The target is a SnoaL-like domain-containing protein from Pseudonocardiaceae, and the starting design is a 63-residue minibinder with two helices. Every structure and outcome here is a computer prediction, and none has been measured.

Target sequence: MTATPETWIGRYYELCGAKDIDRAMEFWAPEGVLRFANFDPLVGRELIHSTLSELVNSWVKETHTLLNLWELTGGLVAFEMDVAFDRHDGQHVSVPGAAVCRVDGERFLEQRIYVDMAPVFAATAGV

Starting design: MRKYTKEELKRIARRQIRIMREAREMLKNNPGISGYERNQLYFRIFMAKKVLVSAIRRLKEMQ

Computed backbone of the complex, before any changes:
Amino acid sequence: MTATPETWIGRYYELCGAKDIDRAMEFWAPEGVLRFANFDPLVGRELIHSTLSELVNSWVKETHTLLNLWELTGGLVAFEMDVAFDRHDGQHVSVPGAAVCRVDGERFLEQRIYVDMAPVFAATAGV
Amino acid sequence: MRKYTKEELKRIARRQIRIMREAREMLKNNPGISGYERNQLYFRIFMAKKVLVSAIRRLKEMQ
């Protein structure tokens, strides 16, 4: 049984949510490019590795729920996800996200993630 | 996968220096901002520094 993009991308995000970035890097090409939100691209698996390894400590927990996934021609994969964050201040925040990826086998050549992180950083409204 | 030219890497590096400088100025000039606004500025600096260090290393490799 060949792993589908839905299966191996799901496994990648499970590792990221578990903060197992070392094993998550197995899903990146050596010269892969990660384009996250509004930040400039992270070019190369080494840079992606070091960056994600530090970034996952910004919240207590993150959980990805892969929703819709579309396989397109030319190794393109697009998908939607919900990303839930348990923040260090005890708040729980969920945001929608989308990604467009170029893949080869079970590896990202490029992953562009569209997400608005503002709710993750926003002060909690009083009530 | 397209390689960056030397001039592209220089532009990338200058952009990261500008981003970090501006974010640091905002932190300095606004000491009363909320912790979450402060975290947003710290993330901007963090990401810019990662890209800057990588760009400088690549420039050194092109000597």

The binder rests mainly on its second helix. At one end, its Tyr36, Asn39 and Gln40 gather around target Phe121. In the middle, its Phe43, Phe46 and Met47 cover a largely hydrophobic surface that includes target Phe39, Leu42 and Leu55, followed by binder Lys50, Ser54 and Arg58. The first helix reaches target Asp40 through Arg15 and Gln16, while the binder's Met1 and Tyr4 lie against target Val33 and Val43. Each new design is compared with the parent, meaning the best design so far.

We begin with F43D and F46K. In the parent, Phe43 lies against target Leu55 and Phe121, and Phe46 against target Thr51 and Glu54. Predicted binding is much weaker, and the design cannot be placed reliably on the target. Trading two aromatic rings for charges probably removes hydrophobic burial and adds a cost for stripping away water, though we cannot apportion the loss between them.

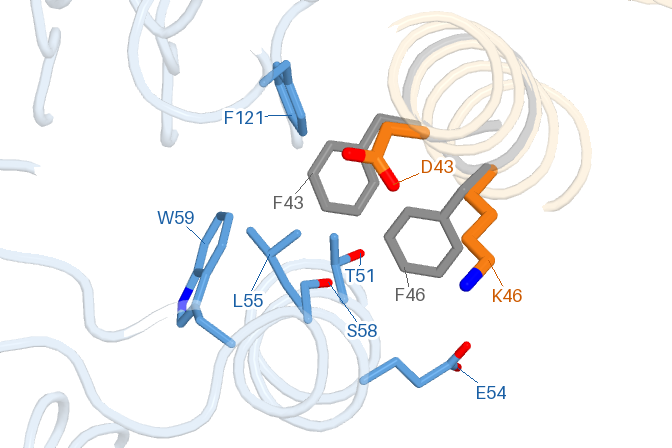
F43D and F46K laid onto the parent's pose near target Thr51, Glu54, Leu55 and Phe121, with old side chains gray, new ones orange and target residues blue. Here and below, any dashes link polar atoms that lie close in one sampled model; a bond that most other predictions lack is treated as absent in the text.

The next design combines R15Q and S54V. Arg15 forms a salt bridge with target Asp40, and Ser54 touches target Leu47. Predicted binding is essentially unchanged, so the parent stays. The binder sits differently, with Gln15 making no lasting contact and Val54 meeting target Ser50. The salt bridge appears dispensable here, although the valine or the new pose could be compensating.

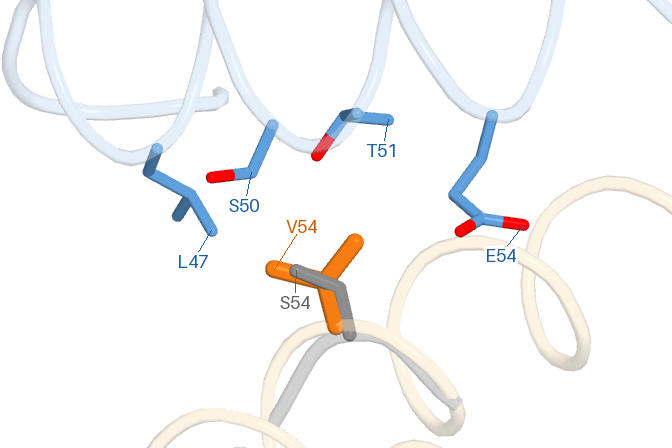
S54V near target Leu47, Ser50, Thr51 and Glu54, with the parent laid onto the new pose.

R15S and Q16E together alter both partners of target Asp40, the salt-bridging Arg15 and the hydrogen-bonding Gln16. This design is predicted to bind more weakly. Ser15 has no stable contact, and Glu16 brings a negative charge close to the aspartate. Losing an attraction while adding a repulsion plausibly outweighs a new contact between binder Arg44 and target Phe39.

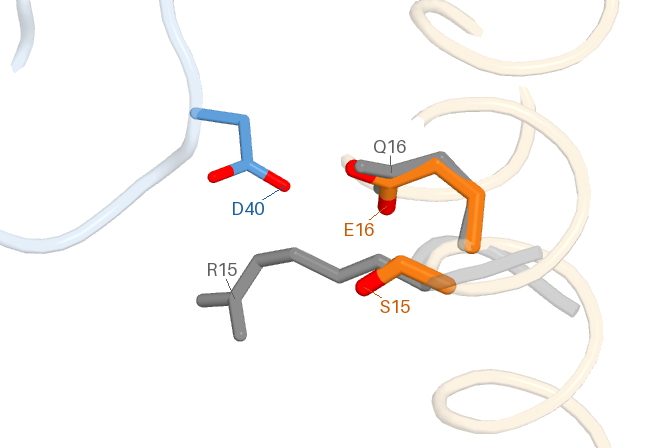
R15S and Q16E beside target Asp40.

Now consider K50L. Lys50 lies along target Leu47, Ser50 and Thr51, with a hydrogen bond to Ser50 and a salt bridge to Glu54. Predicted binding comes out about the same. The binder adopts another pose, in which Leu50 leans on target Glu54 and Leu55. Hydrophobic contact may be replacing the polar bonds, a reminder that similar outcomes can conceal different interfaces.

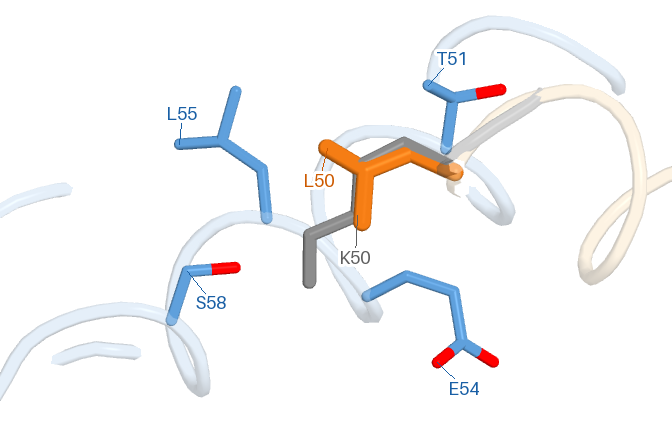
K50L near target Thr51, Glu54, Leu55 and Ser58, with the parent laid onto the new pose.

Q16N shortens the side chain that hydrogen-bonds to target Asp40. There is no appreciable change in predicted binding. Asn16 keeps the bond, so either amide seems to serve. Elsewhere, gains and losses may cancel: binder Ile12 picks up target Asp40, for example, while binder Lys50 and Ser54 let go of target Leu47.

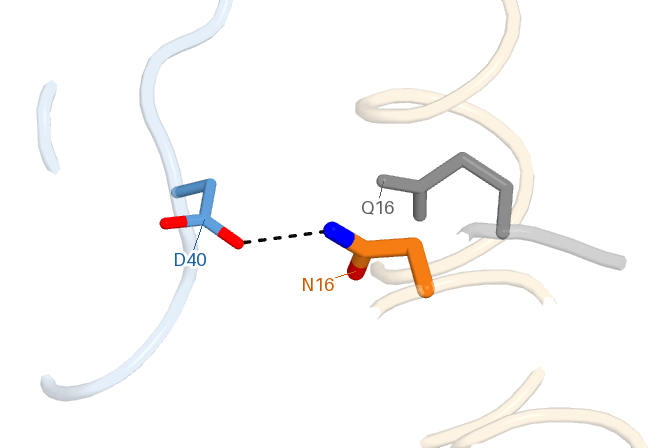
Q16N beside target Asp40.

Another design pairs R15I with Q40L, replacing the arginine that bridges to target Asp40 and the glutamine that rests on target Phe121. The prediction is for far weaker binding, with no dependable pose. Since Arg15 has already been replaced without such a collapse, suspicion falls on Leu40. Yet isoleucine is also new at position 15, and there are no contacts to settle the matter.

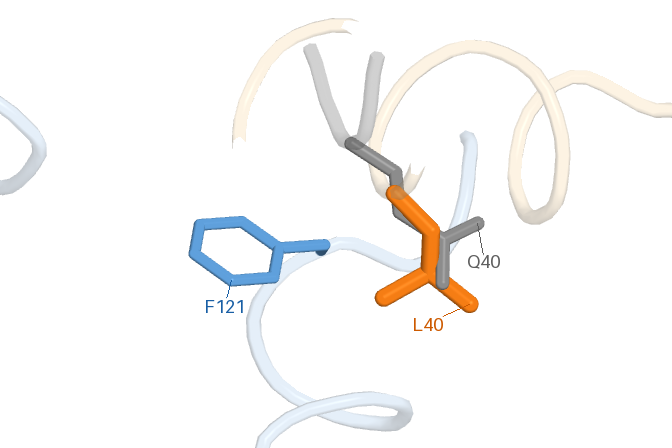
Q40L beside target Phe121.

Take Y36R with V51Y. Tyr36 lies over target Phe121, Ala122 and Ala123, while Val51 only grazes target Asp40, Pro41 and Leu42. Predicted binding weakens sharply, and no convincing complex emerges. A tyrosine may not fit where the valine sits, or a long, charged arginine may be unwelcome beside that nonpolar patch. Either mutation could be responsible.

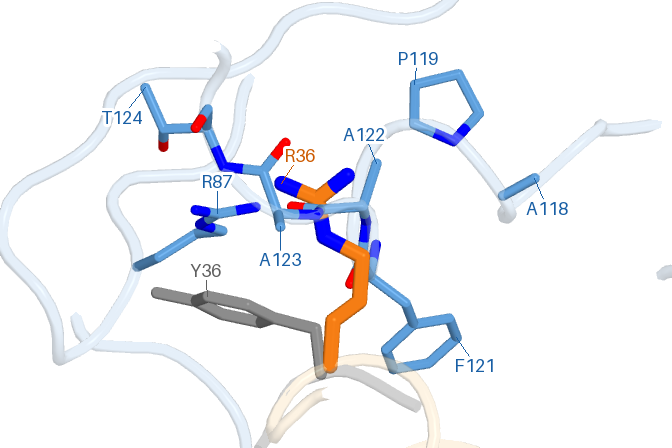
Y36R laid onto the parent's pose, near target Arg87, Phe121, Ala122 and Ala123.

In the design with R44N and F46Y, the residues replaced are an arginine that brushes target Phe39 and the phenylalanine against target Thr51 and Glu54. Weaker binding is predicted. The pose changes: Asn44 hydrogen-bonds to target Asn38 and touches Phe39, while Tyr46 hydrogen-bonds to target Ser58 and meets Leu55 and Phe121. New hydrogen bonds need not be a net gain, perhaps because these come at the expense of the original fit.

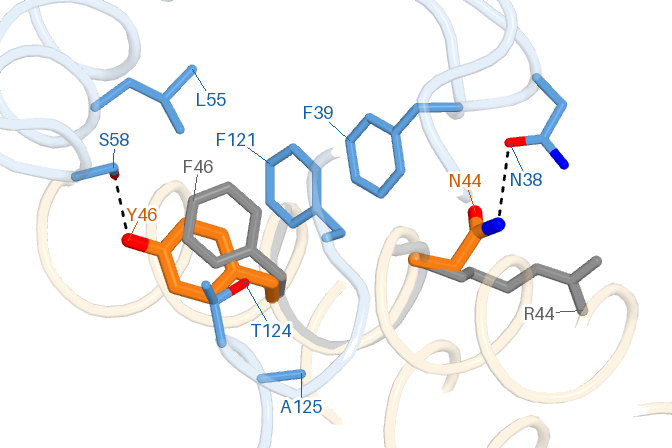
R44N and F46Y near target Asn38, Phe39, Leu55, Ser58 and Phe121, with the parent laid onto the new pose.

Y36G removes the side chain that covers target Phe121, Ala122 and Ala123. Predicted binding is much stronger, and this design becomes the parent. Gly36 scarcely reaches those residues, but binder Phe46 now also contacts target Leu55, while binder Met1 leaves target Val33. The likely explanation is that the tyrosine is in the way, and that removing it lets the helix settle onto the hydrophobic surface. A residue can make contacts and still be a liability.

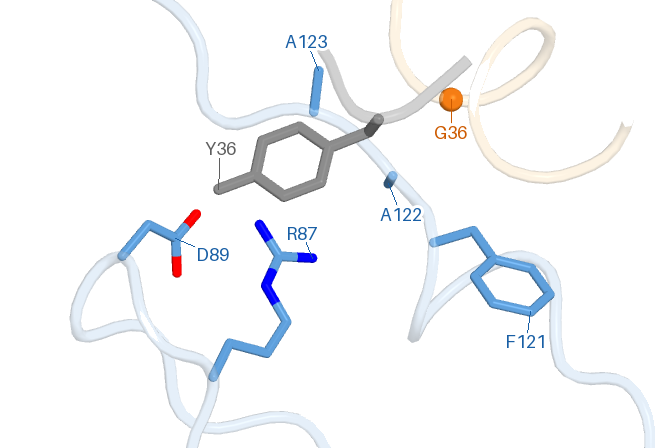
Y36G near target Arg87, Phe121, Ala122 and Ala123.

On this parent, which carries Gly36, we examine I19V with K50L. Ile19 is only marginally in contact with target Asp40, and Lys50 still bonds to target Ser50 and Glu54. The result is much weaker predicted binding. Val19 remains marginal, Leu50 again meets target Glu54 and Leu55, and the binder shifts, losing the contact of Arg15 and the hydrogen bond of Gln16 with target Asp40. K50L alone is neutral in the starting design, so either Val19 contributes or the improved fit depends more on the lysine.

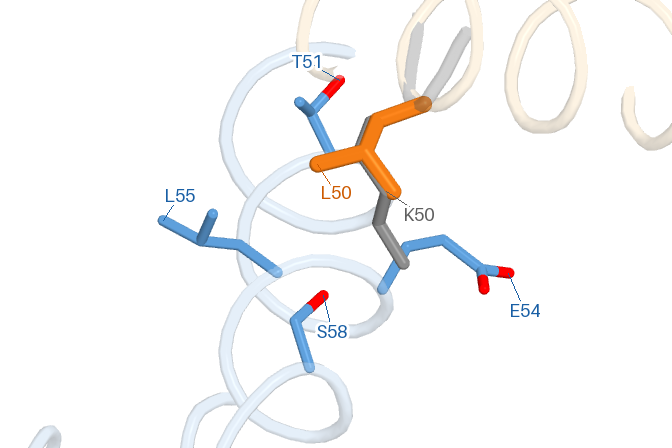
K50L near target Thr51, Glu54, Leu55 and Ser58, with the parent laid onto the shifted pose.

Q16E now appears alone, replacing the amide that hydrogen-bonds to target Asp40. Predicted binding holds roughly level. Glu16 rests against the aspartate despite their like charges, and binder Arg44 gains contact with target Phe39. Arg15 is still present and may offset the repulsion. That would fit the earlier loss with R15S and Q16E together, although the parents differ.

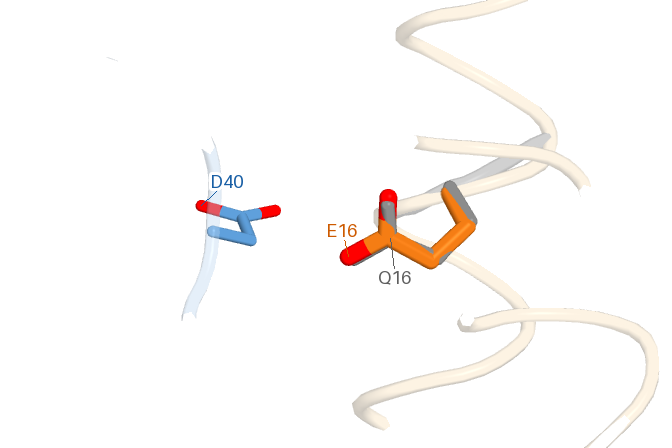
Q16E beside target Asp40.

K3L and Y4F alter the binder's N-terminal loop, where Lys3 has no persistent target contact and Tyr4 lies against target Val43. Binding is predicted to be weaker. Leu3 also stays clear of the target and Phe4 still touches Val43, so the contacts do not explain the loss.

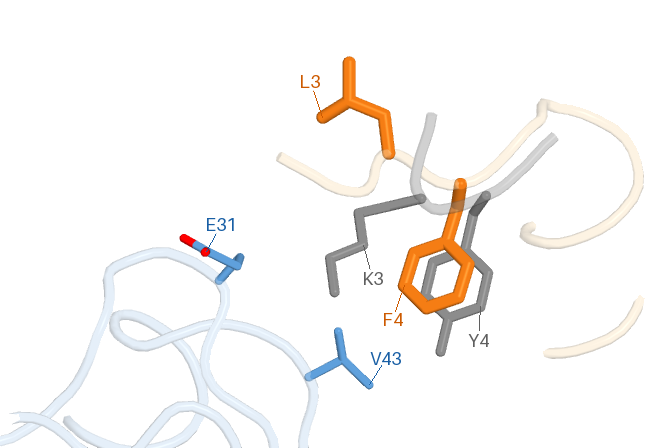
K3L and Y4F near target Glu31 and Val43.

Next come G36A and F46M. Gly36 sits just at the edge of contact with target Phe121, Ala122 and Ala123, and Phe46 spans target Thr51, Glu54 and Leu55. The pair gives weaker predicted binding. Ala36 touches target Ala122, and Met46 retains only Glu54. Further along, binder Lys50 loosens against target Leu47 and Ser50, and binder Arg57 loses a salt bridge to target Glu46. Methionine may cover the surface less well than a ring, or even a methyl at position 36 may unseat the helix.

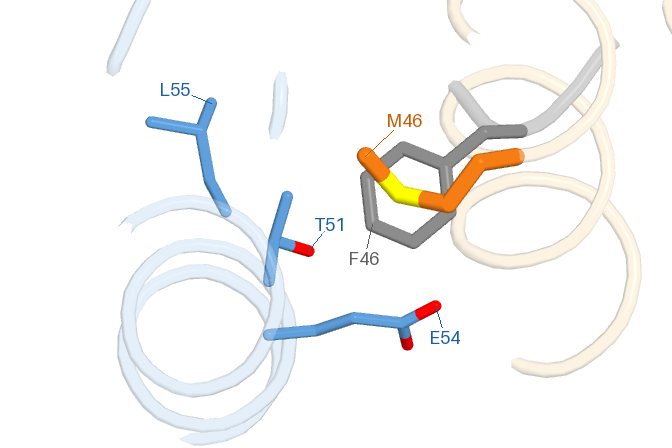
F46M near target Thr51, Glu54 and Leu55.

With Q40Y and K50V, we replace a glutamine resting on target Ala118 and Phe121 and the lysine bonded to target Ser50 and Glu54. Predicted binding is far weaker than the parent's. Tyr40 only skims target Asn38 and Ala118, while Val50 meets Glu54 and Leu55. The binder shifts, and its Gln16 and Asn39 lose hydrogen bonds to target Asp40 and the Phe121 backbone, respectively. A bulky ring at 40 and the loss of the lysine's anchoring are both plausible causes.

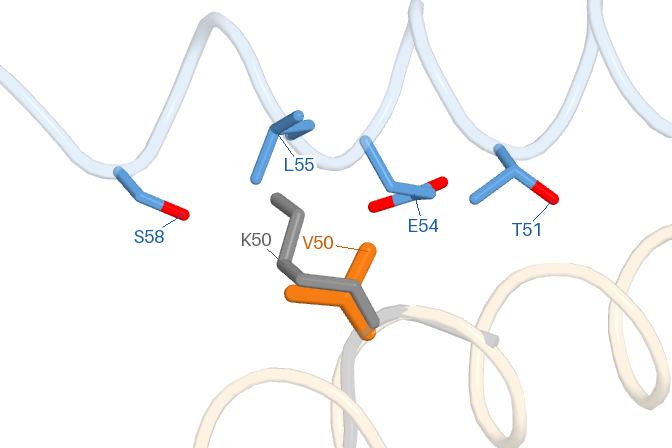
K50V near target Thr51, Glu54, Leu55 and Ser58, with the parent laid onto the shifted pose.

F43L changes the ring that, in this parent, nestles among target Phe36, Phe39, Leu55 and Phe121. Predicted binding hardly moves, and the parent is retained. Leu43 keeps target Phe39 and Phe121. Binder Gln40 and Phe46 give up target Phe121 and Leu55, respectively, while binder Arg58 gains a salt bridge to target Glu31. Hydrophobic character seems to matter more here than aromaticity, though the new bridge may hide a cost.

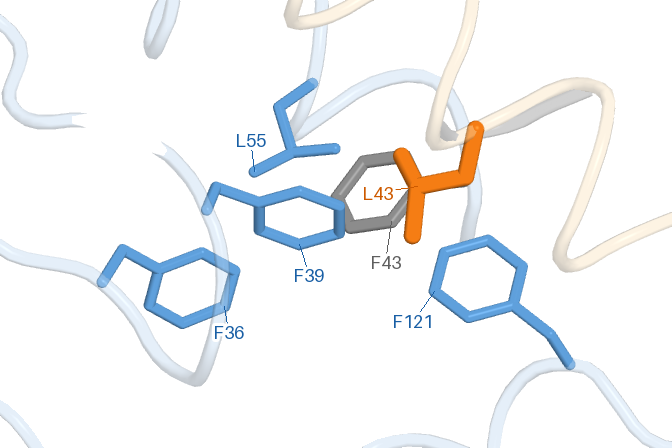
F43L among target Phe36, Phe39, Leu55 and Phe121.

Y4R and R58K both concern target Val43: Tyr4 lies against it, and Arg58 hydrogen-bonds to its backbone. Predicted binding is stronger, so both mutations are kept. Arg4 maintains the contact, while Lys58 makes only a glancing one and loses the hydrogen bond. These contacts do not account for the gain. The added positive charge may suit the acidic neighborhood of target Glu31 and Glu46, but neither mutation can be credited alone.

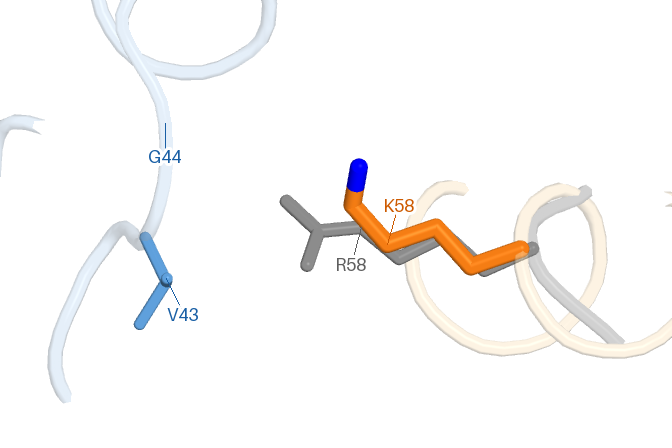
R58K near target Val43 and Gly44.

The best design overall carries Y4R, Y36G and R58K. Its interface is modelled with confidence, and its predicted binding is much stronger than that of the starting design.

Final design: MRKRTKEELKRIARRQIRIMREAREMLKNNPGISGGERNQLYFRIFMAKKVLVSAIRKLKEMQ

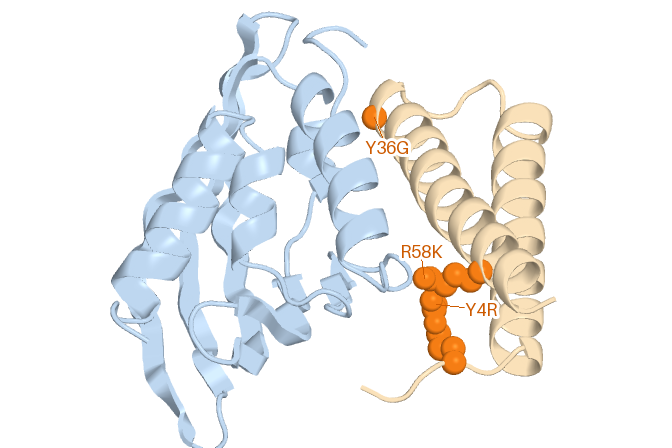
The final complex, with the target pale blue, the binder pale orange and the side chains that differ from the start shown as orange spheres.

For this target, the predictions favor a helix with a hydrophobic middle. Binder Phe43, Phe46 and Met47 cover target Phe36, Phe39, Leu42, Leu55 and Phe121. Leucine is tolerated at 43, but charges at 43 and 46 together are strongly disfavored, and no design that replaces Phe46 matches its parent. The clearest gain comes from leaving room beside target Phe121 to Ala123, with glycine at binder position 36. Nearby, the predictions favor keeping binder Gln40 over leucine or tyrosine, though those appear only in paired mutations.

Around this core, the predictions favor polar partners. Binder Lys50 bonds to target Ser50 and Glu54, and designs with a nonpolar residue there sit differently and at best break even. Binder Arg15 and an amide at 16 suit target Asp40; some change is tolerated, but avoid removing the arginine while adding an acid beside it. At the far end, binder Arg57 pairs with target Glu46, and the predictions favor binder Arg4 and Lys58 as a pair near target Val43.